Student: The target is the SPOR domain of N-acetylmuramoyl-L-alanine amidase CwlM from Bacillus licheniformis.

Target sequence: KNAAALYKVQIAAFRTKANADSLAAQAEAKGFDALVIYRDSLYKVQIGAFSSKENAEALVQQAKNAEFDTFIYQE

Starting nanobody: QVQLQESGGGLVQAGGSLRLSCTTSGRTSSIRRISWFRQAPGEEREFVGAIFLKSGNTYYADSVKGRFTISRDNAKNTFYLQMNSLKTEDTAVYYCAAGRYGGTVGDTGGAYWGQGTQVTVSS

The predicted pose of the binder on its target:
């Protein structure tokens, strides 16, 4: 019925898959585990999903240190 | 549950080459990357390299960059670590790891591990 809510760490959303794939490749080149998903008519680039907010926040800091725009949201 | 089995370890002279294999089985559909780690006696486990399964992209530790290559045999869920120009400091037990990671390639949370294969590089 309901999936467990997770803290998602996202670095981008694009209208085209090509742009999302390109950014995902850049994230992988810096050692991040990047996933492109299609949702809400956008190709979103996510680098983690955690049950622990603390773990999500740690990843946000690592991504910001690597100069990615980064934010957390719950779904 | 995912099972991993490393193979291909052995004794090799410095400057030589060796190819390790990691065979995966079980519930593999959620695996996002396969990583290689190594551990020398008395030391912490060290990241060596990883392959991201969807993209095929690879990432390597600085200590092995240019000498080691990770590849995949799509038909058999087998992953290889080709080790060239081996040095005595590459001596270690090598592990492959799999799981549903988030974060960075060095993260091991929730990973499944093989039992390891010994690589010994003699001078």
């Amino acid at each position: 019925k309901n999936a467990a809510a997770l803290y998602k760490v996202q670095i981008a959303a694009f209208r085209t898959k090509a742009n999302a794939d390109s950014l995902a490749a850049q994230a992988e080149a810096k050692g991040f585990d990047a996933l492109v998903i299609y949702r809400d008519s956008l190709y979103k680039v996510q680098i983690g999903a955690f049950s622990s907010k603390e773990n999500a926040e740690a990843l946000v800091q690592q991504a910001k240190n690597a100069e990615f725009d980064t934010f957390i949201y719950q779904e | 549950q995912v099972q991993l089995q490393e193979s291909g370890g052995g004794l090799v002279q410095a400057g030589g080459s060796l190819r390790l294999s990691c065979t995966t089985s079980g519930r593999t559909s959620s695996i996002r990357r396969i990583s290689w780690f190594r551990q020398a006696p008395g030391e912490e486990r060290e990241f060596v390299g990883a392959i991201f399964l969807k993209s095929g992209n690879t990432y390597y530790a600085d200590s092995v960059k240019g000498r080691f290559t990770i590849s995949r045999d799509n038909a058999k869920n087998t992953f290889y670590l080709q080790m060239n120009s081996l040095k005595t400091e590459d001596t270690a037990v090598y592990y492959c790891a799999a799981g549903r990671y988030g974060g960075t390639v060095g993260d091991t949370g929730g990973a499944y591990w093989g039992q390891g294969t010994q690589v010994t590089v003699s001078s």

Every structure and every verdict on binding here comes from prediction, not measurement.

Numbering sequentially along each chain, what happens with histidine in place of the binder's Ser55 and lysine in place of Tyr101?

Tutor: Computed binding goes down sharply. Ser55 hydrogen-bonds to target Glu28, while Tyr101 only grazes target Asp33. The candidate has no reliable pose, so neither replacement can be singled out. The starting design remains the reference, the best so far.

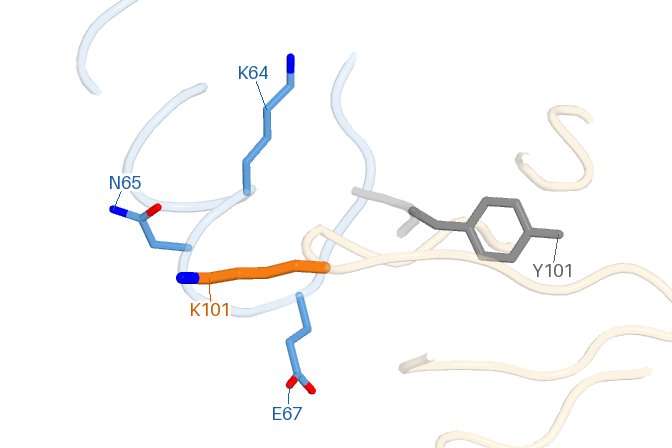
Lysine (orange) in place of Tyr101 (gray), with the old binder laid onto the new pose and target Lys64, Asn65 and Glu67 in blue. Each close-up shows one of several predicted models, with close polar atoms joined by dashes; the discussion ignores those that don't recur across predictions.

Student: What about tyrosine in place of Phe52 and alanine in place of Thr104?

Tutor: Predicted affinity decreases. In the reference, Phe52 rests against target Glu28, Phe32 and Asp33, and Thr104 against target Phe32. One replacement adds a hydroxyl and the other trims a side chain, but the candidate's placement is too uncertain to show which matters.

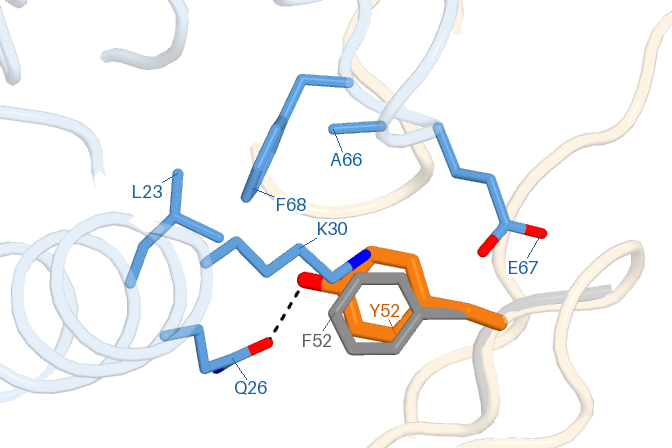
Tyrosine in place of Phe52, with the old binder laid onto the new pose and target residues including Leu23, Gln26 and Phe68.

Student: And phenylalanine in place of Tyr101?

Tutor: Computed binding goes up greatly, and this becomes the reference. Where tyrosine hardly reaches target Asp33, phenylalanine lies against target Asp33, Leu35 and the strand from Gln46 to Ala49. Only a hydroxyl is removed, so the less polar ring probably settles more easily onto this partly hydrophobic patch.

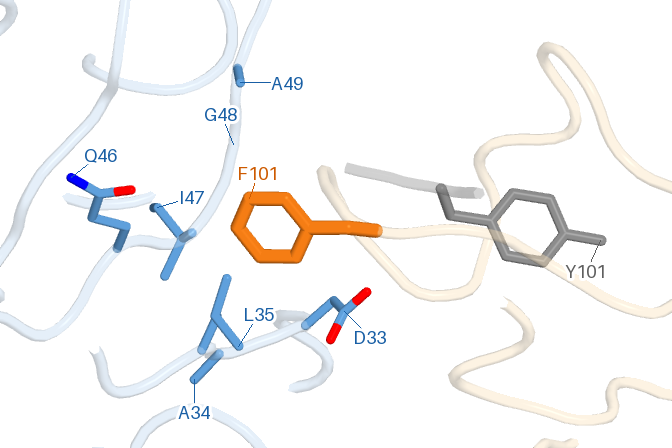
Phenylalanine in place of Tyr101, with target Asp33 to Leu35 and Gln46 to Ala49.

Student: How does tyrosine in place of Phe52 fare alongside valine in place of Tyr59?

Tutor: The candidate is far less likely to bind, by the model. Tyr59 covers target Ala29, Lys30 and Gly31, next to the surface under the binder's Phe52. Valine may be too short to do the same, but there is no dependable pose to confirm that or separate the replacements.

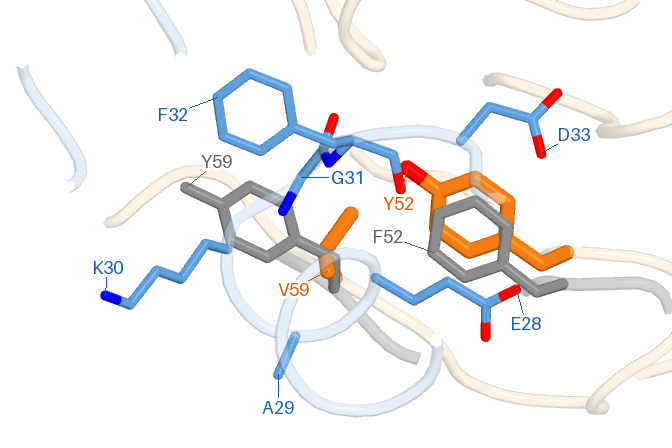
Tyrosine in place of Phe52 and valine in place of Tyr59, with target Glu28 to Asp33.

Student: What of serine in place of Phe101 and tyrosine in place of Thr104?

Tutor: Predicted affinity is about unchanged, so the reference stays. Serine gives up the ring's broad packing but makes a backbone-to-backbone hydrogen bond with target Ala49. Tyr104 keeps threonine's contact with target Phe32 and adds Gly31 and Gln62. Gains may offset losses, though neither replacement is seen alone.

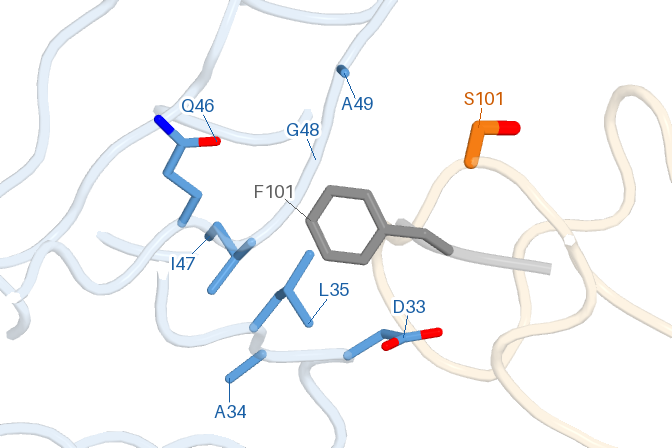
Serine in place of Phe101, with target Asp33 to Leu35 and Gln46 to Ala49.

Student: Suppose the binder has arginine in place of Gly106 and serine in place of Asp107?

Tutor: The pair is computed to be favorable, and both enter the reference. Neither position, in the CDR3 loop, touches the target steadily before or after, so contacts do not explain the gain. A more positive charge or altered loop flexibility might contribute.

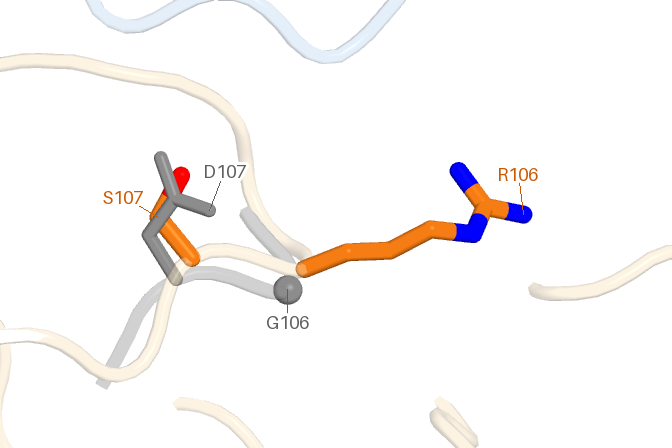
Arginine in place of Gly106 and serine in place of Asp107, with no target residue near enough to draw.

Student: What follows from leucine in place of Arg32 and tryptophan in place of Thr104?

Tutor: They are predicted to destabilize the complex severely. The binder's Arg32 forms a salt bridge with target Asp33, packs against Asp33 and Leu35, and hydrogen-bonds to the backbone of Ala34. Leucine retains only the Leu35 contact. Trp104 extends beyond target Phe32 to Gly31 and Gln62. The lost polar bonds, the bulky ring or both could be responsible.

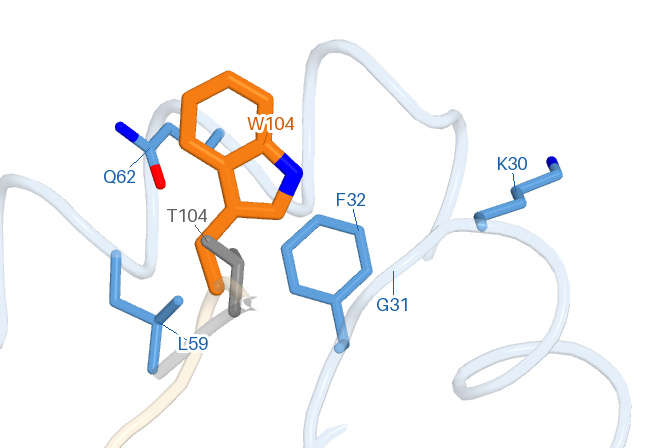
Tryptophan in place of Thr104, with target Lys30, Gly31, Phe32, Leu59 and Gln62.

Student: And alanine in place of Arg32 with isoleucine in place of Phe101?

Tutor: Predicted affinity decreases steeply. Alanine holds none of arginine's contacts, including the salt bridge. Isoleucine still meets target Asp33, Leu35, Gln46 and Ile47 but loses Gly48. Shrinking two side chains that share a target patch may leave it poorly covered.

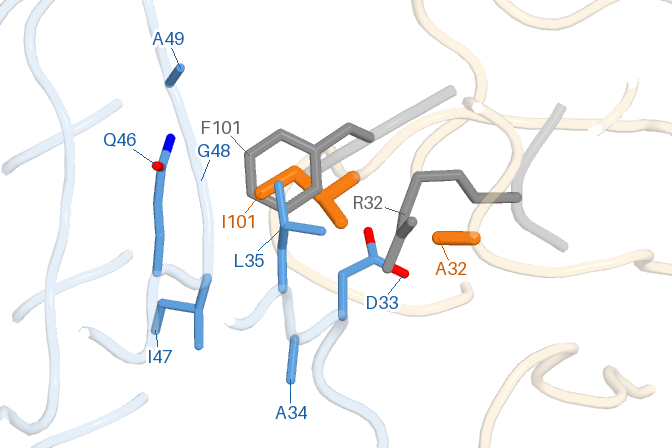
Alanine in place of Arg32 and isoleucine in place of Phe101, with target Asp33 to Leu35 and Gln46 to Ala49.

Student: How about tyrosine in place of Arg33 and histidine in place of Val105?

Tutor: That is computed to be highly unfavorable. The binder's Arg33 forms its own salt bridge with target Asp33, while Val105 sits against target Gly31, their backbones hydrogen-bonded. Tyrosine cannot supply the positive charge, which is a plausible cost, but the model finds no trustworthy pose to test that idea.

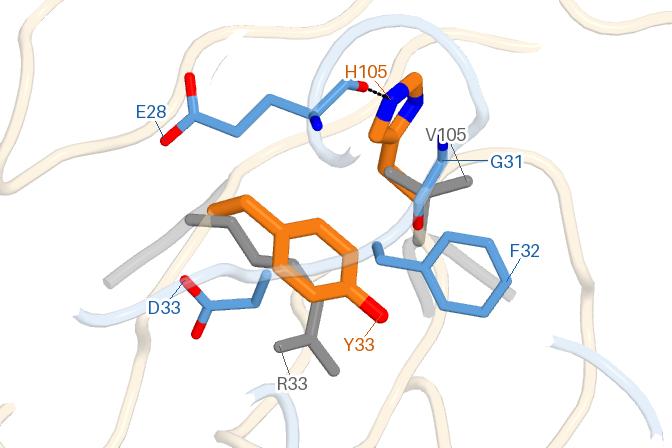
Tyrosine in place of Arg33 and histidine in place of Val105, with target Glu28, Gly31, Phe32 and Asp33.

Student: What does valine in place of Gly103 do?

Tutor: Computed binding goes down a long way. Gly103 makes backbone-to-backbone hydrogen bonds with target Asp33 and Ile47, whereas valine merely brushes Asp33. Its neighbours change too: Gly102 loses its bond to target Asp33, Val105 loses its bond to target Gly31, and Thr104 moves from target Phe32 to Leu59. Having no side chain probably lets glycine bring this whole stretch close to the target.

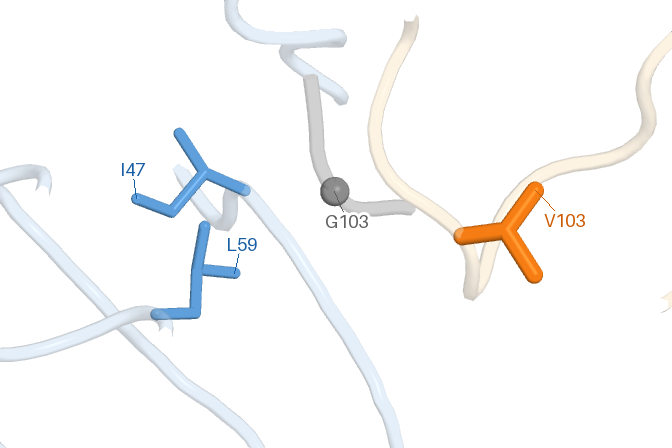
Valine in place of Gly103, with target Ile47 and Leu59.

Student: What about tyrosine in place of Phe101, together with leucine in place of Thr104?

Tutor: By the model, this candidate is much less likely to bind. Tyr101 covers much the same patch as phenylalanine and hydrogen-bonds to the backbone of target Gln46, Ile47 and Gly48. Leu104 keeps target Phe32 and adds Gln62. Binder positions 32 and 101 both stop packing against target Asp33, but the contacts hardly explain so large a drop. Stripping water from the hydroxyl may cost more than its bonds repay, consistent with the earlier preference for phenylalanine.

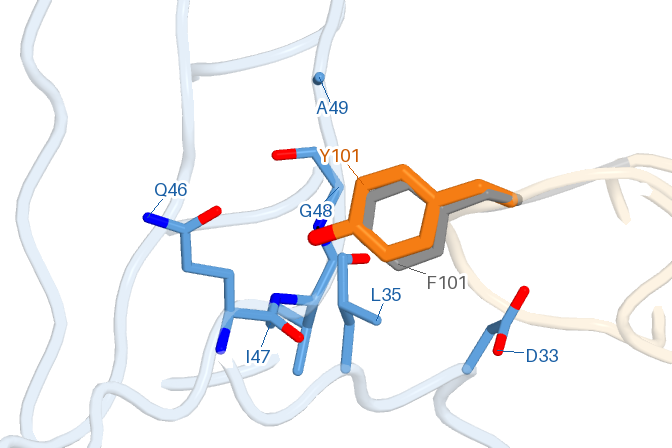
Tyrosine in place of Phe101, with target Asp33, Leu35 and Gln46 to Ala49.

Student: And leucine in place of Arg32 with leucine in place of Phe101?

Tutor: Predicted affinity increases slightly, making this the reference. Leu32 touches target Asp33 but lacks arginine's salt bridge and hydrogen bond. Leu101 keeps target Asp33, Leu35, Ile47 and Gly48 while losing Gln46, and the backbone of the binder's Gly103 gains a hydrogen bond to target Asp33. A better seated loop may compensate for the missing arginine.

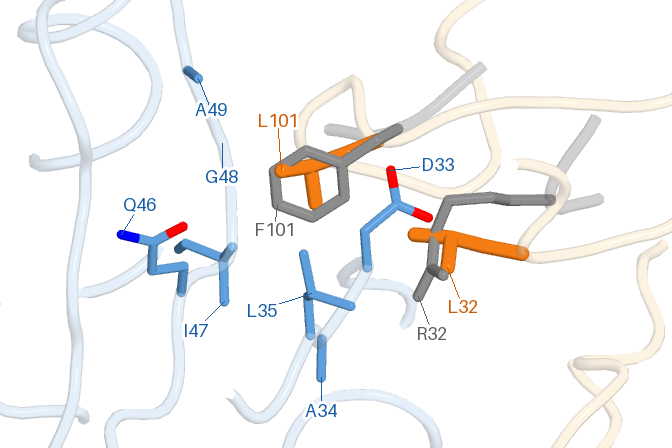
Leucine in place of both Arg32 and Phe101, with target Asp33 to Leu35 and Gln46 to Ala49.

Student: How does asparagine in place of Thr104 compare?

Tutor: It is computed to be slightly unfavorable, so threonine stays. Asparagine trades packing against target Phe32 for a hydrogen bond to target Gln62. Threonine's methyl group suits an aromatic neighbour, and the new bond apparently does not quite make up for that contact.

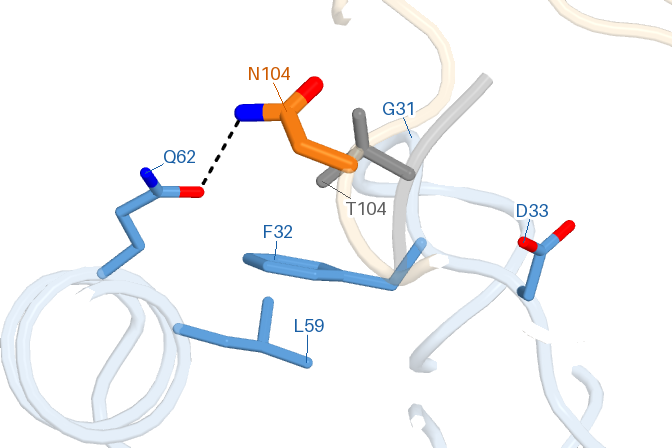
Asparagine in place of Thr104, with target Gly31 to Asp33, Leu59 and Gln62.

Student: What happens with tyrosine in place of Asn57?

Tutor: The replacement is predicted to destabilize the complex. Asparagine's hydrogen bond to target Glu28 gives way to ring packing along the target helix at Ala25, Glu28 and Ala29. Meanwhile the binder's Tyr59 loses target Ala29 and Lys30. The new ring may compete with Tyr59, outweighing gains such as a salt bridge from binder Lys54 to target Asp21.

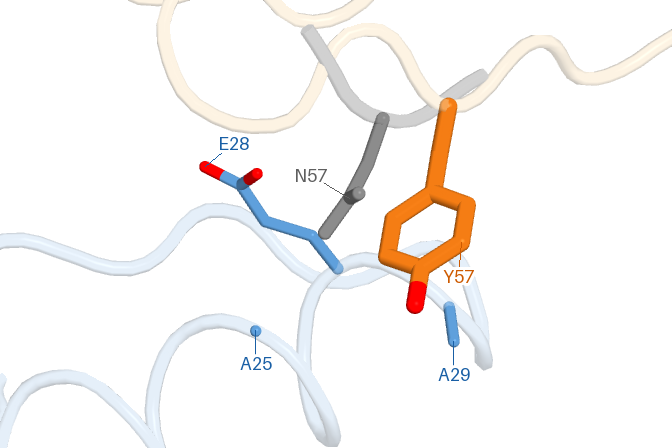
Tyrosine in place of Asn57, with target Ala25, Glu28 and Ala29.

Student: And serine in place of Thr104?

Tutor: Computed binding goes down. Threonine rests on target Phe32, whereas serine only skims it and target Gly31, Asp33 and Gln62. Serine keeps the hydroxyl and lacks the methyl, which again suggests that nonpolar contact with Phe32 is useful.

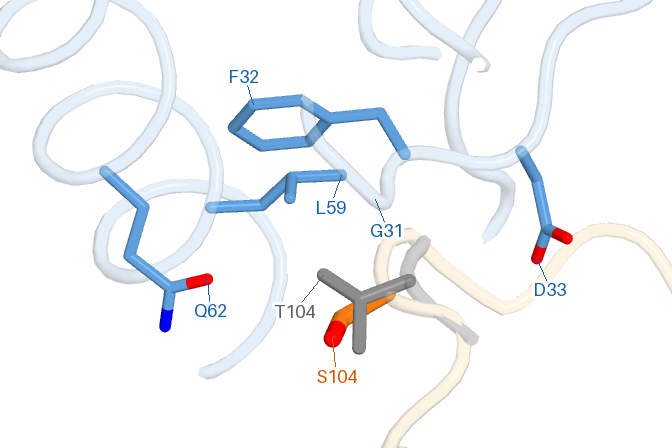
Serine in place of Thr104, with target Gly31 to Asp33, Leu59 and Gln62.

Student: What does phenylalanine in place of Leu101 give?

Tutor: Predicted affinity decreases. The ring adds target Gln46 and Ala49 to leucine's contacts, but the binder's Gly103 loses its backbone hydrogen bond with target Ile47. With Leu32 present in the binder, the smaller side chain is thus preferred, perhaps because it leaves room for the backbones to pair.

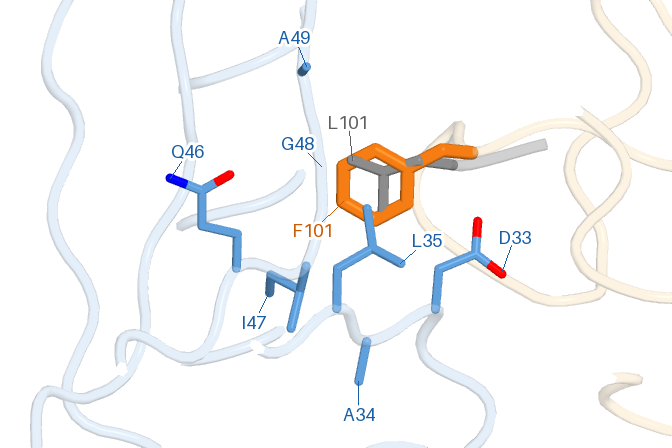
Phenylalanine in place of Leu101, with target Asp33 to Leu35 and Gln46 to Ala49.

Student: What about tyrosine in place of Phe52 and arginine in place of Leu101?

Tutor: Together they are computed to be very unfavorable. In the reference, Phe52 leans on target Glu28, and Leu101 covers the patch around target Leu35 and Ile47. Burying a charge there could be costly, but the pose is unresolved, and Tyr52 may share the blame.

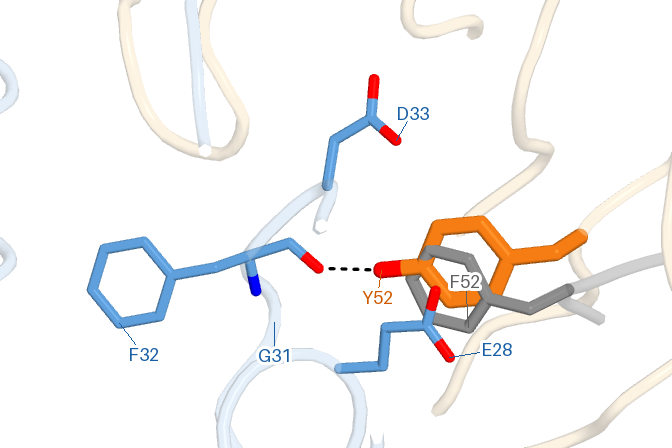
Tyrosine in place of Phe52, with target Glu28, Gly31, Phe32 and Asp33.

Student: And asparagine in place of Ser55 with histidine in place of Leu101?

Tutor: The model makes this candidate far less likely to bind. A longer side chain might upset Ser55's hydrogen bond to target Glu28, and histidine might suit the patch around target Leu35 less well than leucine does. Without a credible pose, both remain guesses.

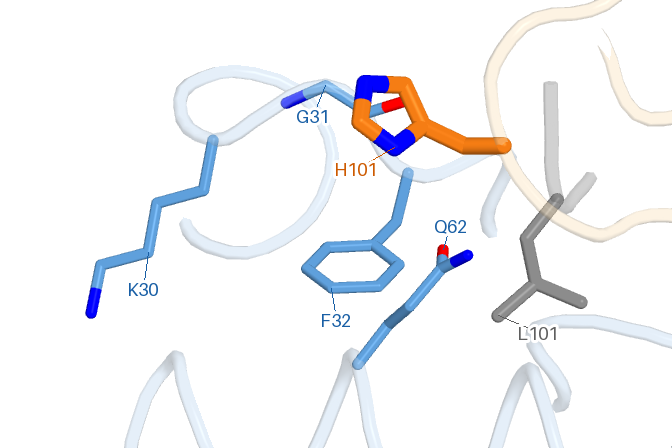
Histidine in place of Leu101, with the old binder laid onto the new pose and target Lys30, Gly31, Phe32 and Gln62.

Student: Which design comes out best overall?

Tutor: The one with leucine in place of both Arg32 and Tyr101, arginine in place of Gly106 and serine in place of Asp107. Its computed binding goes up greatly over the start, and its interface is confidently predicted.

Final sequence: QVQLQESGGGLVQAGGSLRLSCTTSGRTSSILRISWFRQAPGEEREFVGAIFLKSGNTYYADSVKGRFTISRDNAKNTFYLQMNSLKTEDTAVYYCAAGRLGGTVRSTGGAYWGQGTQVTVSS

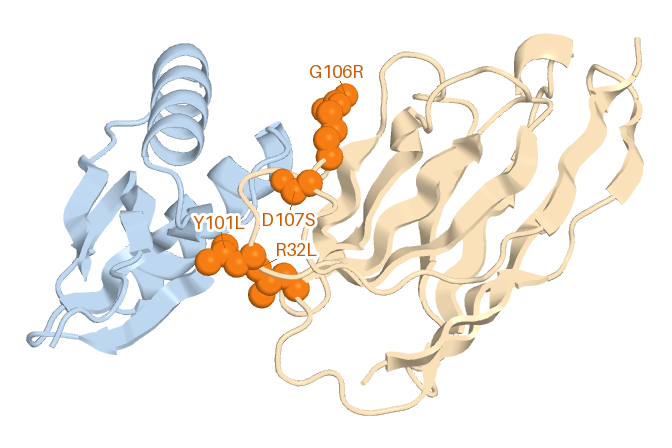
The whole final complex, with the target pale blue, the binder pale orange and side chains that differ from the start as orange spheres.

Student: So what does this target want from a binder?

Tutor: The predictions favor a CDR3 whose backbone, at Gly102, Gly103 and Val105, hydrogen-bonds to target Gly31, Asp33 and Ile47. They favor a nonpolar side chain at 101 against target Leu35 and Ile47: phenylalanine over tyrosine, and leucine over phenylalanine when the binder has Leu32. At 104, threonine against target Phe32 does better than serine and slightly better than asparagine. There is some latitude, since Ser101 with Tyr104 matches Phe101 with Thr104.

The best design also keeps Arg33 paired with target Asp33, the small polar Ser55 and Asn57 bonded to target Glu28, and the aromatic Phe52 and Tyr59 along target Glu28 to Gly31. Of these, only Asn57 is tested alone. The binder's Arg32 can give way to leucine alongside Leu101, and Arg106 with Ser107 helps without steady contact.

The predictions argue against valine at 103 and tyrosine at 57. Lysine, arginine or histidine at 101 and tyrosine at 52 also look risky, though they appear only in paired replacements. Extra contacts are not favored for their own sake, especially when existing hydrogen bonds are lost.